# Designing an antibody Fv against an anti-sigma factor antagonist

The target is a bacterial anti-sigma factor antagonist: MFEMKFAAEGGGLVAELSGRLDARSAPDFERDALAAADGLEGERGMLLDLSGLEYISSAGLRSILLLARRLSGSSGRVVLCGMAGVVKEVFDISGFDSFLPVASGRDEGLSLLSGRGA

The starting Fv, numbered sequentially along each chain: VH: QVQLVQSGAEVKKPGSSVKVSCKASGYTFSINNVNWVRQAPGQGLEYLGIIFPLIGYINYNEKFKGRVTITADKSTSTAYMELSSLRSEDTAVYYCAREVGRKSGKKSTEQVWGQGTMVTVSS VL: DVVMTQSPLSLPVTLGQPASISCRSSQSPYGYNTNKSLYWFQQRPGQSPRRLIYQVSNLDSGVPDRFSGSGSGTDFTLKISRVEAEDVGVYYCMQMDFLQYTFGQGTKLEIK

Backbone model:
């Protein structure tokens, strides 16, 4: 089962992901994350906290890139944190840390959303 | 050990299309992304786009406004870049490039480039 | 639109002397650590480009340790501690901001 919860923190929006982000859940993630991103104004972004994810597939990876592209068009961005286990392994193999900011935790992630703590 | 071998040089007329191939050996093609870059004679480097074969995602440099099409064939470990509506300013060497040795722990060993494909566009 | 400005554009150097190339970005990658978004490439005469340095300061495999990279924010530097004949070529910086890659104009290194 996939779940996503939003919280407003500091200068941005935190999305907490849990369960499995795969071909079945990716469309729901995209819809809900893009809708939340459309509600952001200015240069605000979204921190994806992946600490609750147990699994991510190629469809899941693709959905995160689509969100990041959408936000970059409005000067927003996506920051990632909390990857562990097999999820971290998939991210490392894919090379996503070359393309998306990866933070050690929420505090660093929120700093990266502002563009000042980088 | 890892090689990217590109198709041979081409001479084209304005308004036509060219398709450059880039065949990988030595590594599983679907794991690593493939970038396309060009260089006009005596000029610098210019990014065209990237394909992520593992996730089926492609990104293009918007400067080319739909003239570039990037594809991949996993069964032959070959990436393709097609440029349509050719103009004289598209005369360039076209390169493919990718990272090699990517694995868990974020260590990358090197980036590998193809030998380049000269495309000449002239009347 | 990011603009990468290299200085100098032409760099004649005496063998065995140091060389330094500057690269400035018109804007920092938003939300990215700038120490992870800047790359250096070398292109020797008649050859394909070659990545020298990834993520500001990390040497690529097989690159001699006389090369080093540094910088942060929008200002970055490539250094060669002692120039050798094989170092002749054009050097490019590149910034990656998400999937947007922008190269500098290049710096031609020549032996005096």
């Amino acid at each position: 089962m996939f779940e996503m919860k939003f919280a407003a923190e500091g200068g941005g929006l935190v999305a907490e992901l849990s369960g499995r982000l795969d071909a079945r859940s990716a469309p729901d993630f995209e819809r809900d994350a893009l809708a939340a991103a459309d509600g952001l104004e200015g240069e605000r972004g979204m921190l994806l906290d992946l600490s609750g994810l147990e699994y991510i597939s190629s469809a899941g990876l693709r959905s995160i890139l689509l969100l990041a592209r959408r936000l970059s068009g409005s000067s927003g961005r996506v920051v990632l944190c909390g990857m562990a286990g097999v999820v971290k392994e998939v991210f490392d193999i894919s090379g996503f840390d070359s393309f998306l900011p990866v933070a050690s935790g929420r505090d660093e992630g929120l700093s990266l959303l502002s563009g000042r703590g980088a | 050990q890892v090689q990217l071998v590109q198709s041979g040089a081409e001479v084209k007329k304005p308004g036509s299309s060219v398709k450059v191939s880039c065949k990988a050996s030595g590594y599983t093609f679907s794991i690593n992304n493939v970038n396309w870059v060009r260089q006009a004679p005596g000029q610098g480097l210019e990014y065209l786009g990237i394909i992520f074969p593992l996730i089926g995602y492609i990104n293009y440099n918007e400067k080319f406004k739909g003239r570039v099409t990037i594809t991949a064939d996993k069964s032959t470990s070959t990436a393709y870049m097609e440029l349509s509506s050719l103009r004289s300013e598209d005369t360039a060497v076209y390169y493919c490039a990718r990272e090699v040795g990517r694995k868990s722990g974020k260590k990358s060993t090197e980036q590998v480039w193809g030998q380049g494909t000269m495309v000449t566009v002239s009347s | 639109d990011v603009v990468m400005t290299q200085s100098p554009l032409s760099l004649p150097v005496t063998l065995g002397q140091p060389a330094s190339i500057s690269c400035r970005s018109s804007q920092s990658p938003y939300g990215y650590n700038t120490n992870k978004s800047l790359y250096w490439f070398q292109q020797r005469p008649g050859q394909s480009p070659r990545r020298l340095i990834y993520q500001v300061s990390n040497l690529d495999s097989g690159v001699p340790d006389r090369f080093s990279g540094s910088g942060s924010g929008t200002d970055f530097t490539l250094k060669i501690s002692r120039v050798e004949a094989e170092d002749v070529g054009v050097y490019y910086c590149m910034q990656m901001d998400f999937l947007q890659y922008t190269f500098g104009q290049g710096t031609k290194l020549e032996i005096k």

All structures and outcomes here are computed predictions, not measurements.

## Round 1: heavy-chain methionine and arginine in place of Tyr57 and Lys106; light-chain asparagine and phenylalanine in place of Tyr30 and Gly31

Do these replacements make a better binder?

Prediction: No, a worse one. Heavy-chain Tyr57 originally rests on target Leu65 and Leu66, while light-chain Tyr30 hydrogen-bonds to the backbone of target Glu43. Losing these rings may matter, but the variant cannot be placed reliably.

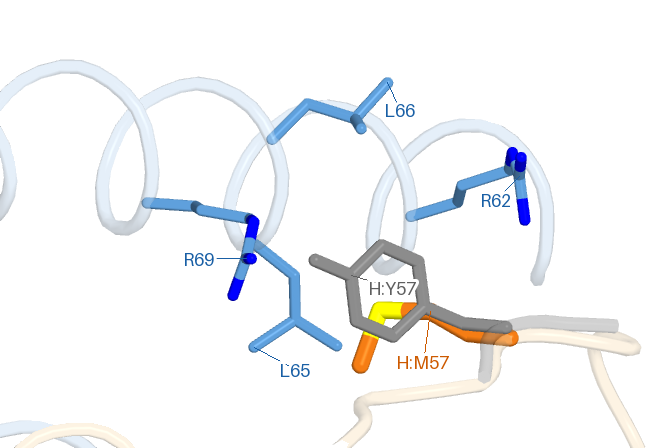
Heavy-chain methionine (orange) in place of Tyr57 (gray), overlaid on the earlier pose near target Leu65 and Leu66 (blue). Here and below, any dashes link polar atoms that lie close in one sampled model; some don't hold up in repeat predictions, and the text doesn't count them.

## Round 2: heavy-chain aspartate in place of Gly56; light-chain arginine, aspartate and tyrosine in place of Pro29, Gly31 and Asn33

Is this variant worse at binding than the starting design?

Prediction: No, it is better. Light-chain Asp31 forms a salt bridge with target Arg77. Light-chain Tyr33 lies against target Phe99, Leu100 and Pro101, hydrogen-bonding to Phe99's backbone. Light-chain Arg29 bonds to the backbone of target Ser75, despite Arg77's like charge nearby. The benefit may be shared, and all four replacements carry forward.

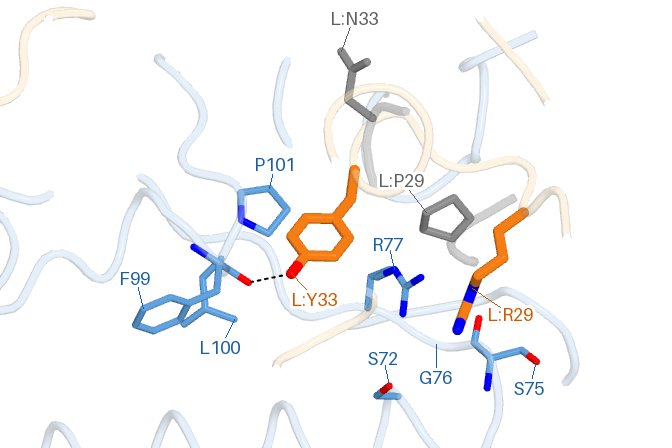
Light-chain tyrosine and arginine in place of Asn33 and Pro29, with target Ser75, Arg77 and Phe99.

## Round 3: heavy-chain aspartate and lysine in place of Tyr57 and Asn59; light-chain serine in place of Asn35

Do these changes make the binder stickier?

Prediction: No, far less sticky. No dependable pose emerges. Heavy-chain Asp57 would put charge beside target Leu65 and Leu66, and heavy-chain Lys59 could repel target Arg69, the asparagine's hydrogen-bond partner.

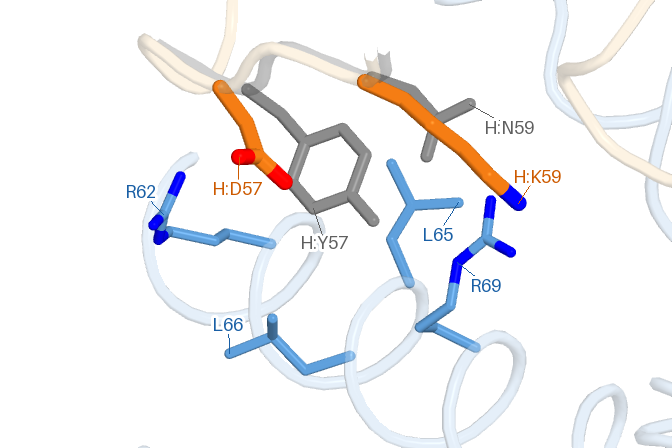
Heavy-chain aspartate and lysine in place of Tyr57 and Asn59, overlaid near target Leu65, Leu66 and Arg69.

## Round 4: heavy-chain tyrosine in place of Ile55; light-chain threonine, phenylalanine and valine in place of Tyr30, Leu99 and Gln100

True or false: relative to the best design so far, this set favors binding.

Prediction: False; it strongly disfavors binding. Heavy-chain Ile55 nestles among target Ser58, Leu61, Arg62, Leu65 and Phe96, where tyrosine may be too bulky. The variant's own contacts are uncertain.

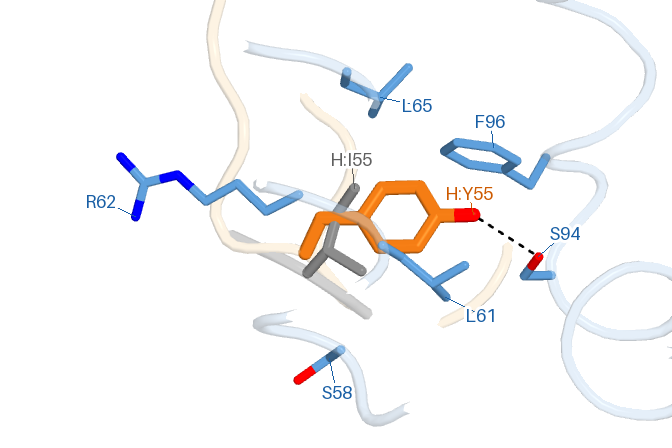
Heavy-chain tyrosine in place of Ile55, with target Leu61, Leu65 and Phe96.

## Round 5: heavy-chain lysine in place of Ser104; light-chain glutamine, threonine and aspartate in place of Arg29, Asp97 and Phe98

Does this combination improve the binder?

Prediction: No, it makes it worse. Light-chain Asp98 bonds with target Arg69 and Ser72 but gives up the ring's packing against target Leu65, Ala68 and Leu100. Light-chain Thr97 loses a salt bridge to target Arg77. The new polar contacts apparently fail to compensate.

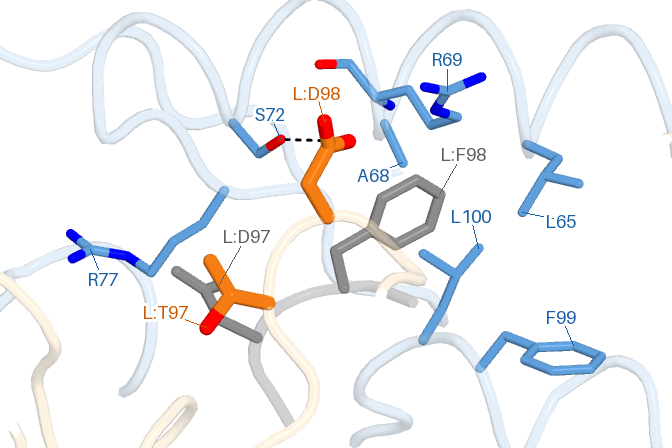
Light-chain aspartate and threonine in place of Phe98 and Asp97, with target Arg69, Ser72 and Arg77.

## Round 6: heavy-chain leucine, valine and leucine in place of Phe52, Ile55 and Tyr57; light-chain serine in place of Tyr32

Does this variant bind worse than the best design so far?

Prediction: No, it binds better. Heavy-chain Leu52 and the unchanged Leu54 now reach target Phe96. Heavy-chain Val55 adds a backbone hydrogen bond to target Arg62, while heavy-chain Leu57 still covers target Leu65. Smaller hydrophobic side chains may let this loop, CDR-H2, settle closer. All four replacements are kept.

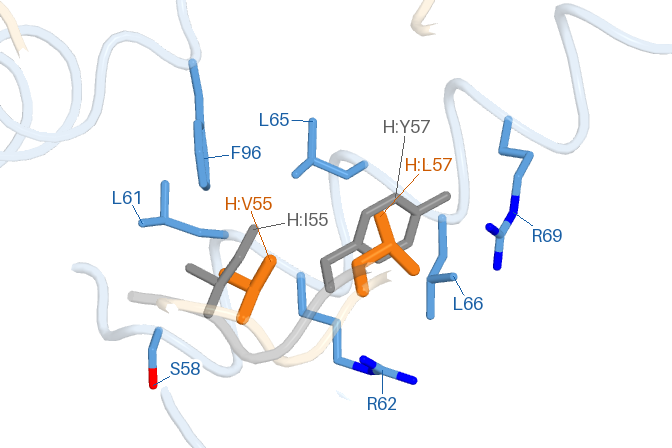
Heavy-chain valine and leucine in place of Ile55 and Tyr57, with target Arg62, Leu65 and Phe96.

## Round 7: heavy-chain aspartate in place of Ser104; light-chain phenylalanine and methionine in place of Ser32 and Phe98

Is the binder stickier with these replacements?

Prediction: No, less sticky. Light-chain Phe32 meets target Leu112, but light-chain Met98 loses the ring's contact with target Leu65 and Phe99. The binder shifts, drawing heavy-chain Leu52 and Leu54 off target Phe96, which probably outweighs the gain.

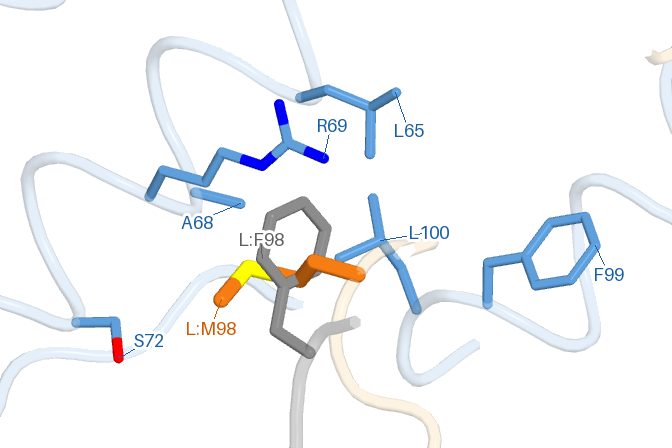
Light-chain methionine in place of Phe98, with target Leu65, Arg69 and Phe99.

## Round 8: heavy-chain serine, isoleucine and tyrosine in place of Val55, Leu57 and Arg102; light-chain tryptophan in place of Phe98

True or false: these changes favor binding.

Prediction: False; they greatly disfavor it. With no trustworthy pose, the reasons are tentative. Heavy-chain Ser55 offers less nonpolar surface to target Leu61 and Phe96, and heavy-chain Tyr102 cannot keep arginine's salt bridge to target Asp97.

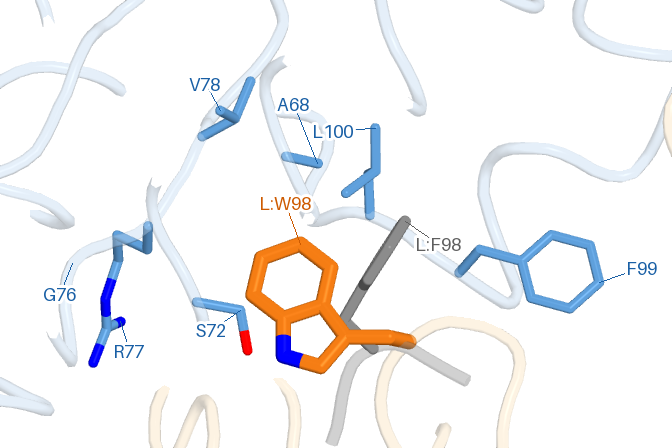
Light-chain tryptophan in place of Phe98, with target Ala68, Phe99 and Leu100.

## Round 9: heavy-chain methionine and histidine in place of Ile50 and Arg102; light-chain valine in place of Phe98

Does this set make a better binder?

Prediction: No, a far worse one. The new contacts are unresolved. Histidine, mostly neutral, is probably a poor partner for target Asp97, and valine may be too short to span target Leu65 and Phe99.

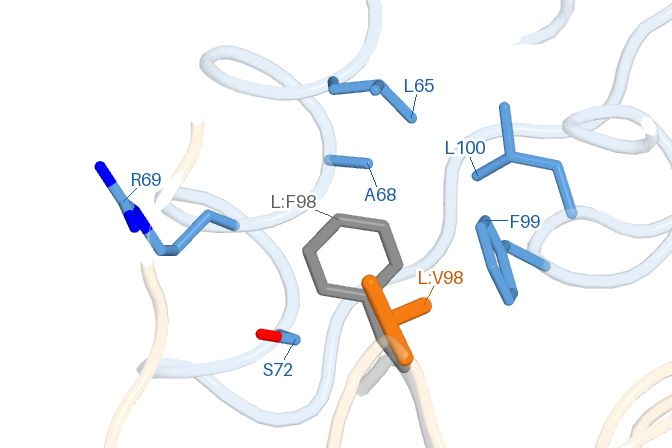
Light-chain valine in place of Phe98, overlaid near target Leu65, Ala68 and Phe99.

## Round 10: heavy-chain valine, leucine and serine in place of Leu52, Val55 and Asn59; light-chain alanine in place of Thr34

Is this variant worse at binding than the best design so far?

Prediction: Yes, far worse. As the binder moves, heavy-chain Val52 and Leu54 lose target Phe96, and the loop's backbone hydrogen bonds to target Arg62 and Arg69 disappear. Shape seems to matter here as well as hydrophobicity.

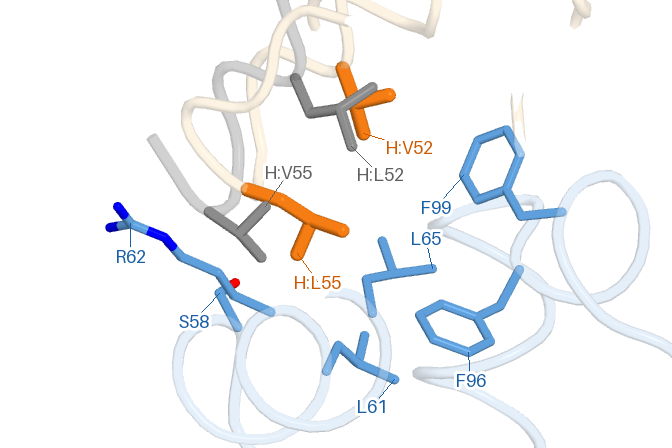
Heavy-chain leucine and valine in place of Val55 and Leu52, with target Arg62, Phe96 and Phe99.

## Round 11: heavy-chain phenylalanine in place of Arg102; light-chain tryptophan, glutamine and tyrosine in place of Asp31, Ser32 and Phe98

Does this combination make the binder stickier?

Prediction: No, less sticky. Salt bridges to target Asp97 and Arg77 vanish. Light-chain Trp31 reaches the target's tail and light-chain Tyr98 bonds to target Leu65's backbone, but the repositioned heavy chain loses packing against target Phe96.

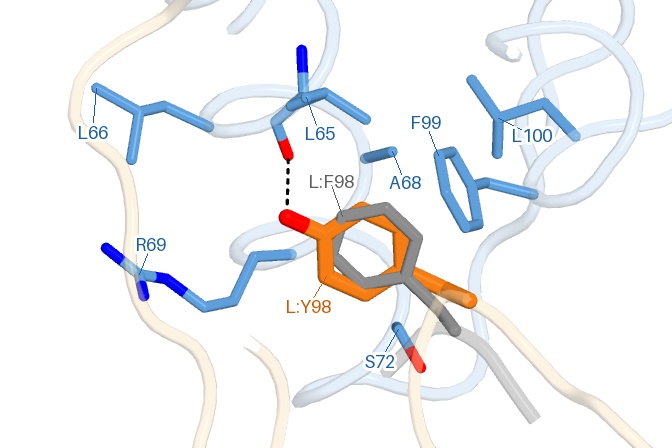
Light-chain tyrosine in place of Phe98, with target Leu65, Ala68 and Arg69.

## Round 12: light-chain leucine, alanine, tryptophan and asparagine in place of Arg29, Asp31, Tyr33 and Asp97

True or false: these replacements favor binding.

Prediction: False; they strongly disfavor it. The binder shifts, and none of the new residues holds a steady contact. Losing the bonds to target Ser75, Arg77 and Phe99 together probably unmoors the CDR-L1 loop.

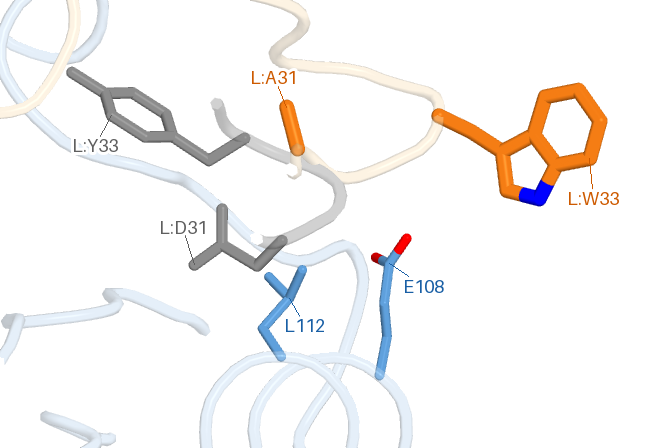
Light-chain tryptophan and alanine in place of Tyr33 and Asp31, with target Glu108 and Leu112.

## Round 13: heavy-chain glutamate and glycine in place of Ile58 and Ser104; light-chain tryptophan and alanine in place of Tyr33 and Thr34

Do these changes make a better binder?

Prediction: No, it is about the same, and they are not kept. Light-chain Trp33 still covers target Phe99, Leu100 and Pro101, though without tyrosine's hydrogen bond. Heavy-chain position 58 holds target Arg69 through its backbone, which may explain why glutamate is tolerated.

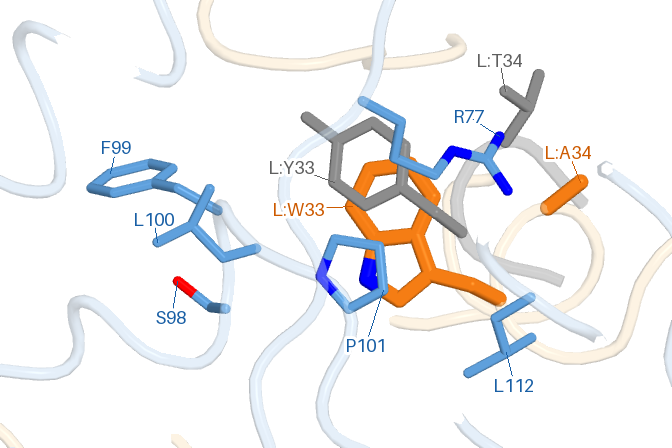
Light-chain tryptophan and alanine in place of Tyr33 and Thr34, with target Arg77, Phe99 and Pro101.

## Round 14: heavy-chain serine in place of Asp56; light-chain tryptophan, methionine and isoleucine in place of Arg29, Thr34 and Phe98

Does this variant bind worse than the best design so far?

Prediction: Yes, much worse. Light-chain Ile98 misses target Leu65, Phe99 and Leu100, and light-chain Trp29 drops the bond to target Ser75. Heavy-chain Ser56 keeps its backbone bond to target Arg62 but lacks aspartate's complementary charge.

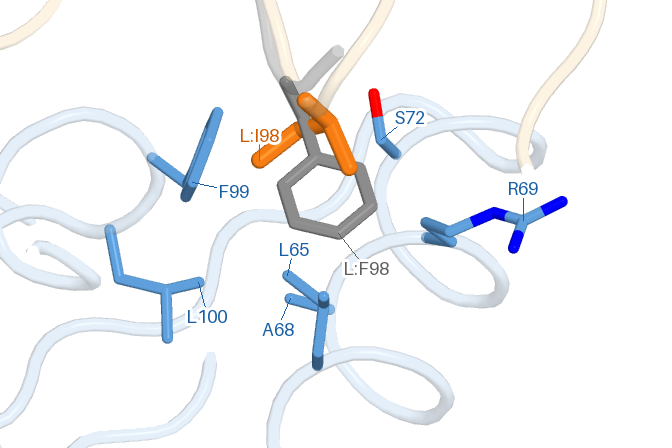
Light-chain isoleucine in place of Phe98, with target Ala68, Arg69 and Ser72.

## Round 15: heavy-chain aspartate in place of Arg102; light-chain tryptophan, tyrosine and leucine in place of Tyr30, Asp31 and Phe98

Does this set make the binder stickier?

Prediction: No, less sticky. Light-chain Trp30 leans on target Arg77, but the salt bridges to target Arg77 and Asp97 are gone. In the altered pose, light-chain Leu98 gains backbone hydrogen bonds yet no longer reaches target Leu65.

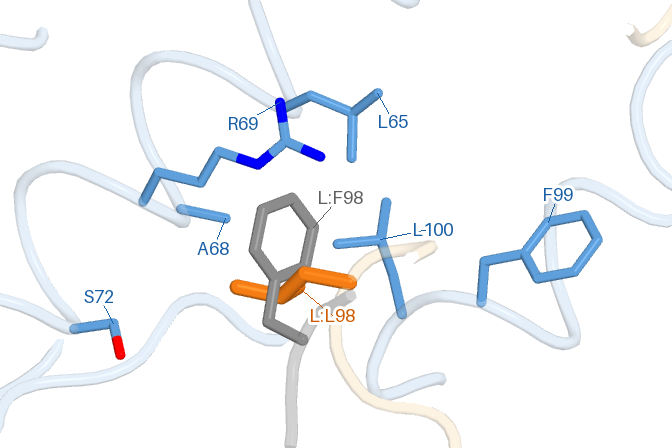
Light-chain leucine in place of Phe98, with target Leu65, Arg69 and Phe99.

## Round 16: heavy-chain histidine, isoleucine and serine in place of Leu52, Val55 and Arg102; light-chain alanine in place of Arg29

True or false: this combination favors binding.

Prediction: False; it sharply disfavors binding. Heavy-chain His52 sits against target Ser94, leaving Phe96 and Phe99, which may suit a polar ring poorly. Heavy-chain Ser102 reduces the salt bridge with target Asp97 to a hydrogen bond.

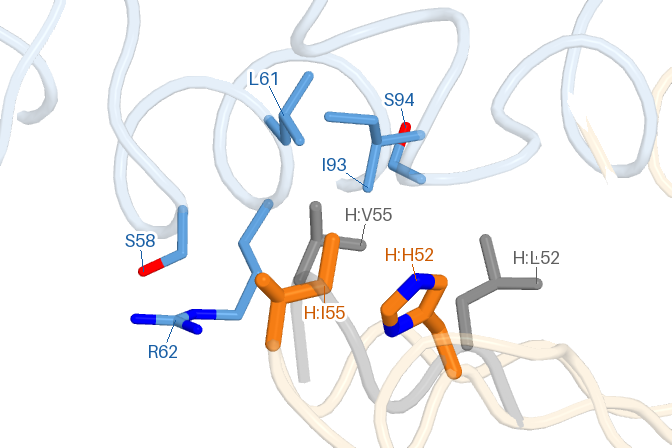
Heavy-chain isoleucine and histidine in place of Val55 and Leu52, with target Ser58, Arg62 and Ser94.

## Round 17: heavy-chain glutamate and arginine in place of Ile58 and Thr109; light-chain aspartate in place of Tyr30

Do these replacements make a better binder?

Prediction: Yes, they do, and all three are kept. Light-chain Asp30 forms a backbone-to-backbone hydrogen bond with target Gly117, where tyrosine only grazed target Arg116. Heavy-chain Glu58 retains the backbone bond to target Arg69, and heavy-chain Arg109 newly brushes target Asp92 through Gly95. Complementary charge may help, although none forms a salt bridge.

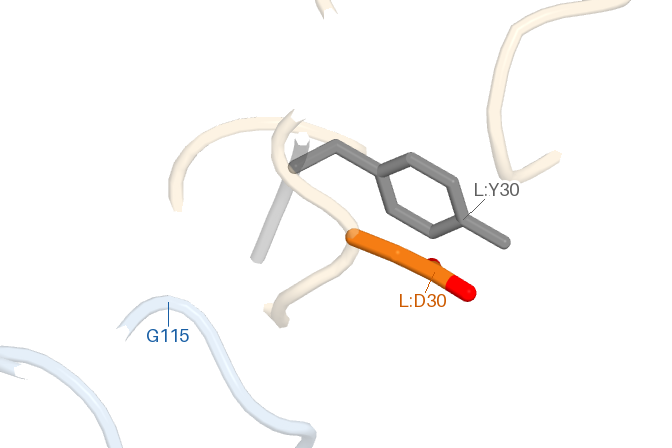
Light-chain aspartate in place of Tyr30, with target Gly115.

## What this target wants from a binder

The best design overall, predicted to bind far better than the start, combines rounds 2, 6 and 17: VH: QVQLVQSGAEVKKPGSSVKVSCKASGYTFSINNVNWVRQAPGQGLEYLGIILPLVDLENYNEKFKGRVTITADKSTSTAYMELSSLRSEDTAVYYCAREVGRKSGKKSREQVWGQGTMVTVSS VL: DVVMTQSPLSLPVTLGQPASISCRSSQSRDDSYTNKSLYWFQQRPGQSPRRLIYQVSNLDSGVPDRFSGSGSGTDFTLKISRVEAEDVGVYYCMQMDFLQYTFGQGTKLEIK

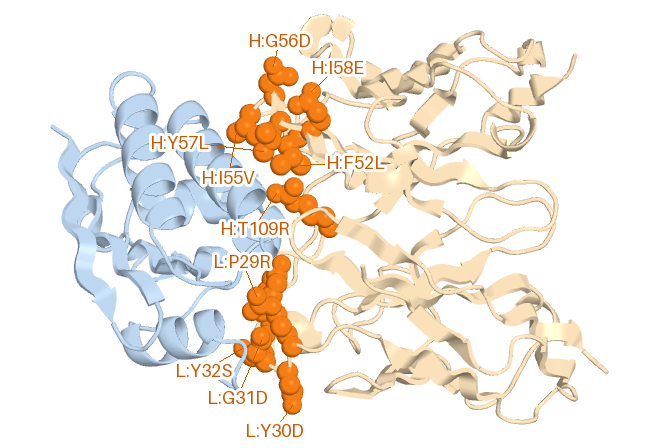
The final complex, with the target pale blue, the binder pale orange and the changed side chains as orange spheres.

The predictions favor a compact aliphatic patch, heavy-chain Leu52, Leu54, Val55 and Leu57, over target Leu61, Leu65, Phe96 and Phe99, with the loop's backbone bonding to target Arg62 and Arg69.

On the light chain, they favor Phe98 against target Leu65, Ala68 and Leu100, and an aromatic residue at position 33 over target Phe99 through Pro101. Light-chain Asp31 pairs with target Arg77, while light-chain Arg29 and Asp30 hydrogen-bond to the target's backbone.

The predictions discourage bulky or polar side chains at heavy-chain positions 52 and 55, and shifts away from target Phe96. Every variant replacing light-chain Phe98 or heavy-chain Arg102 fares worse, although Arg102 is not among the final design's steady contacts. Because replacements always come in groups, each single-position preference remains an inference.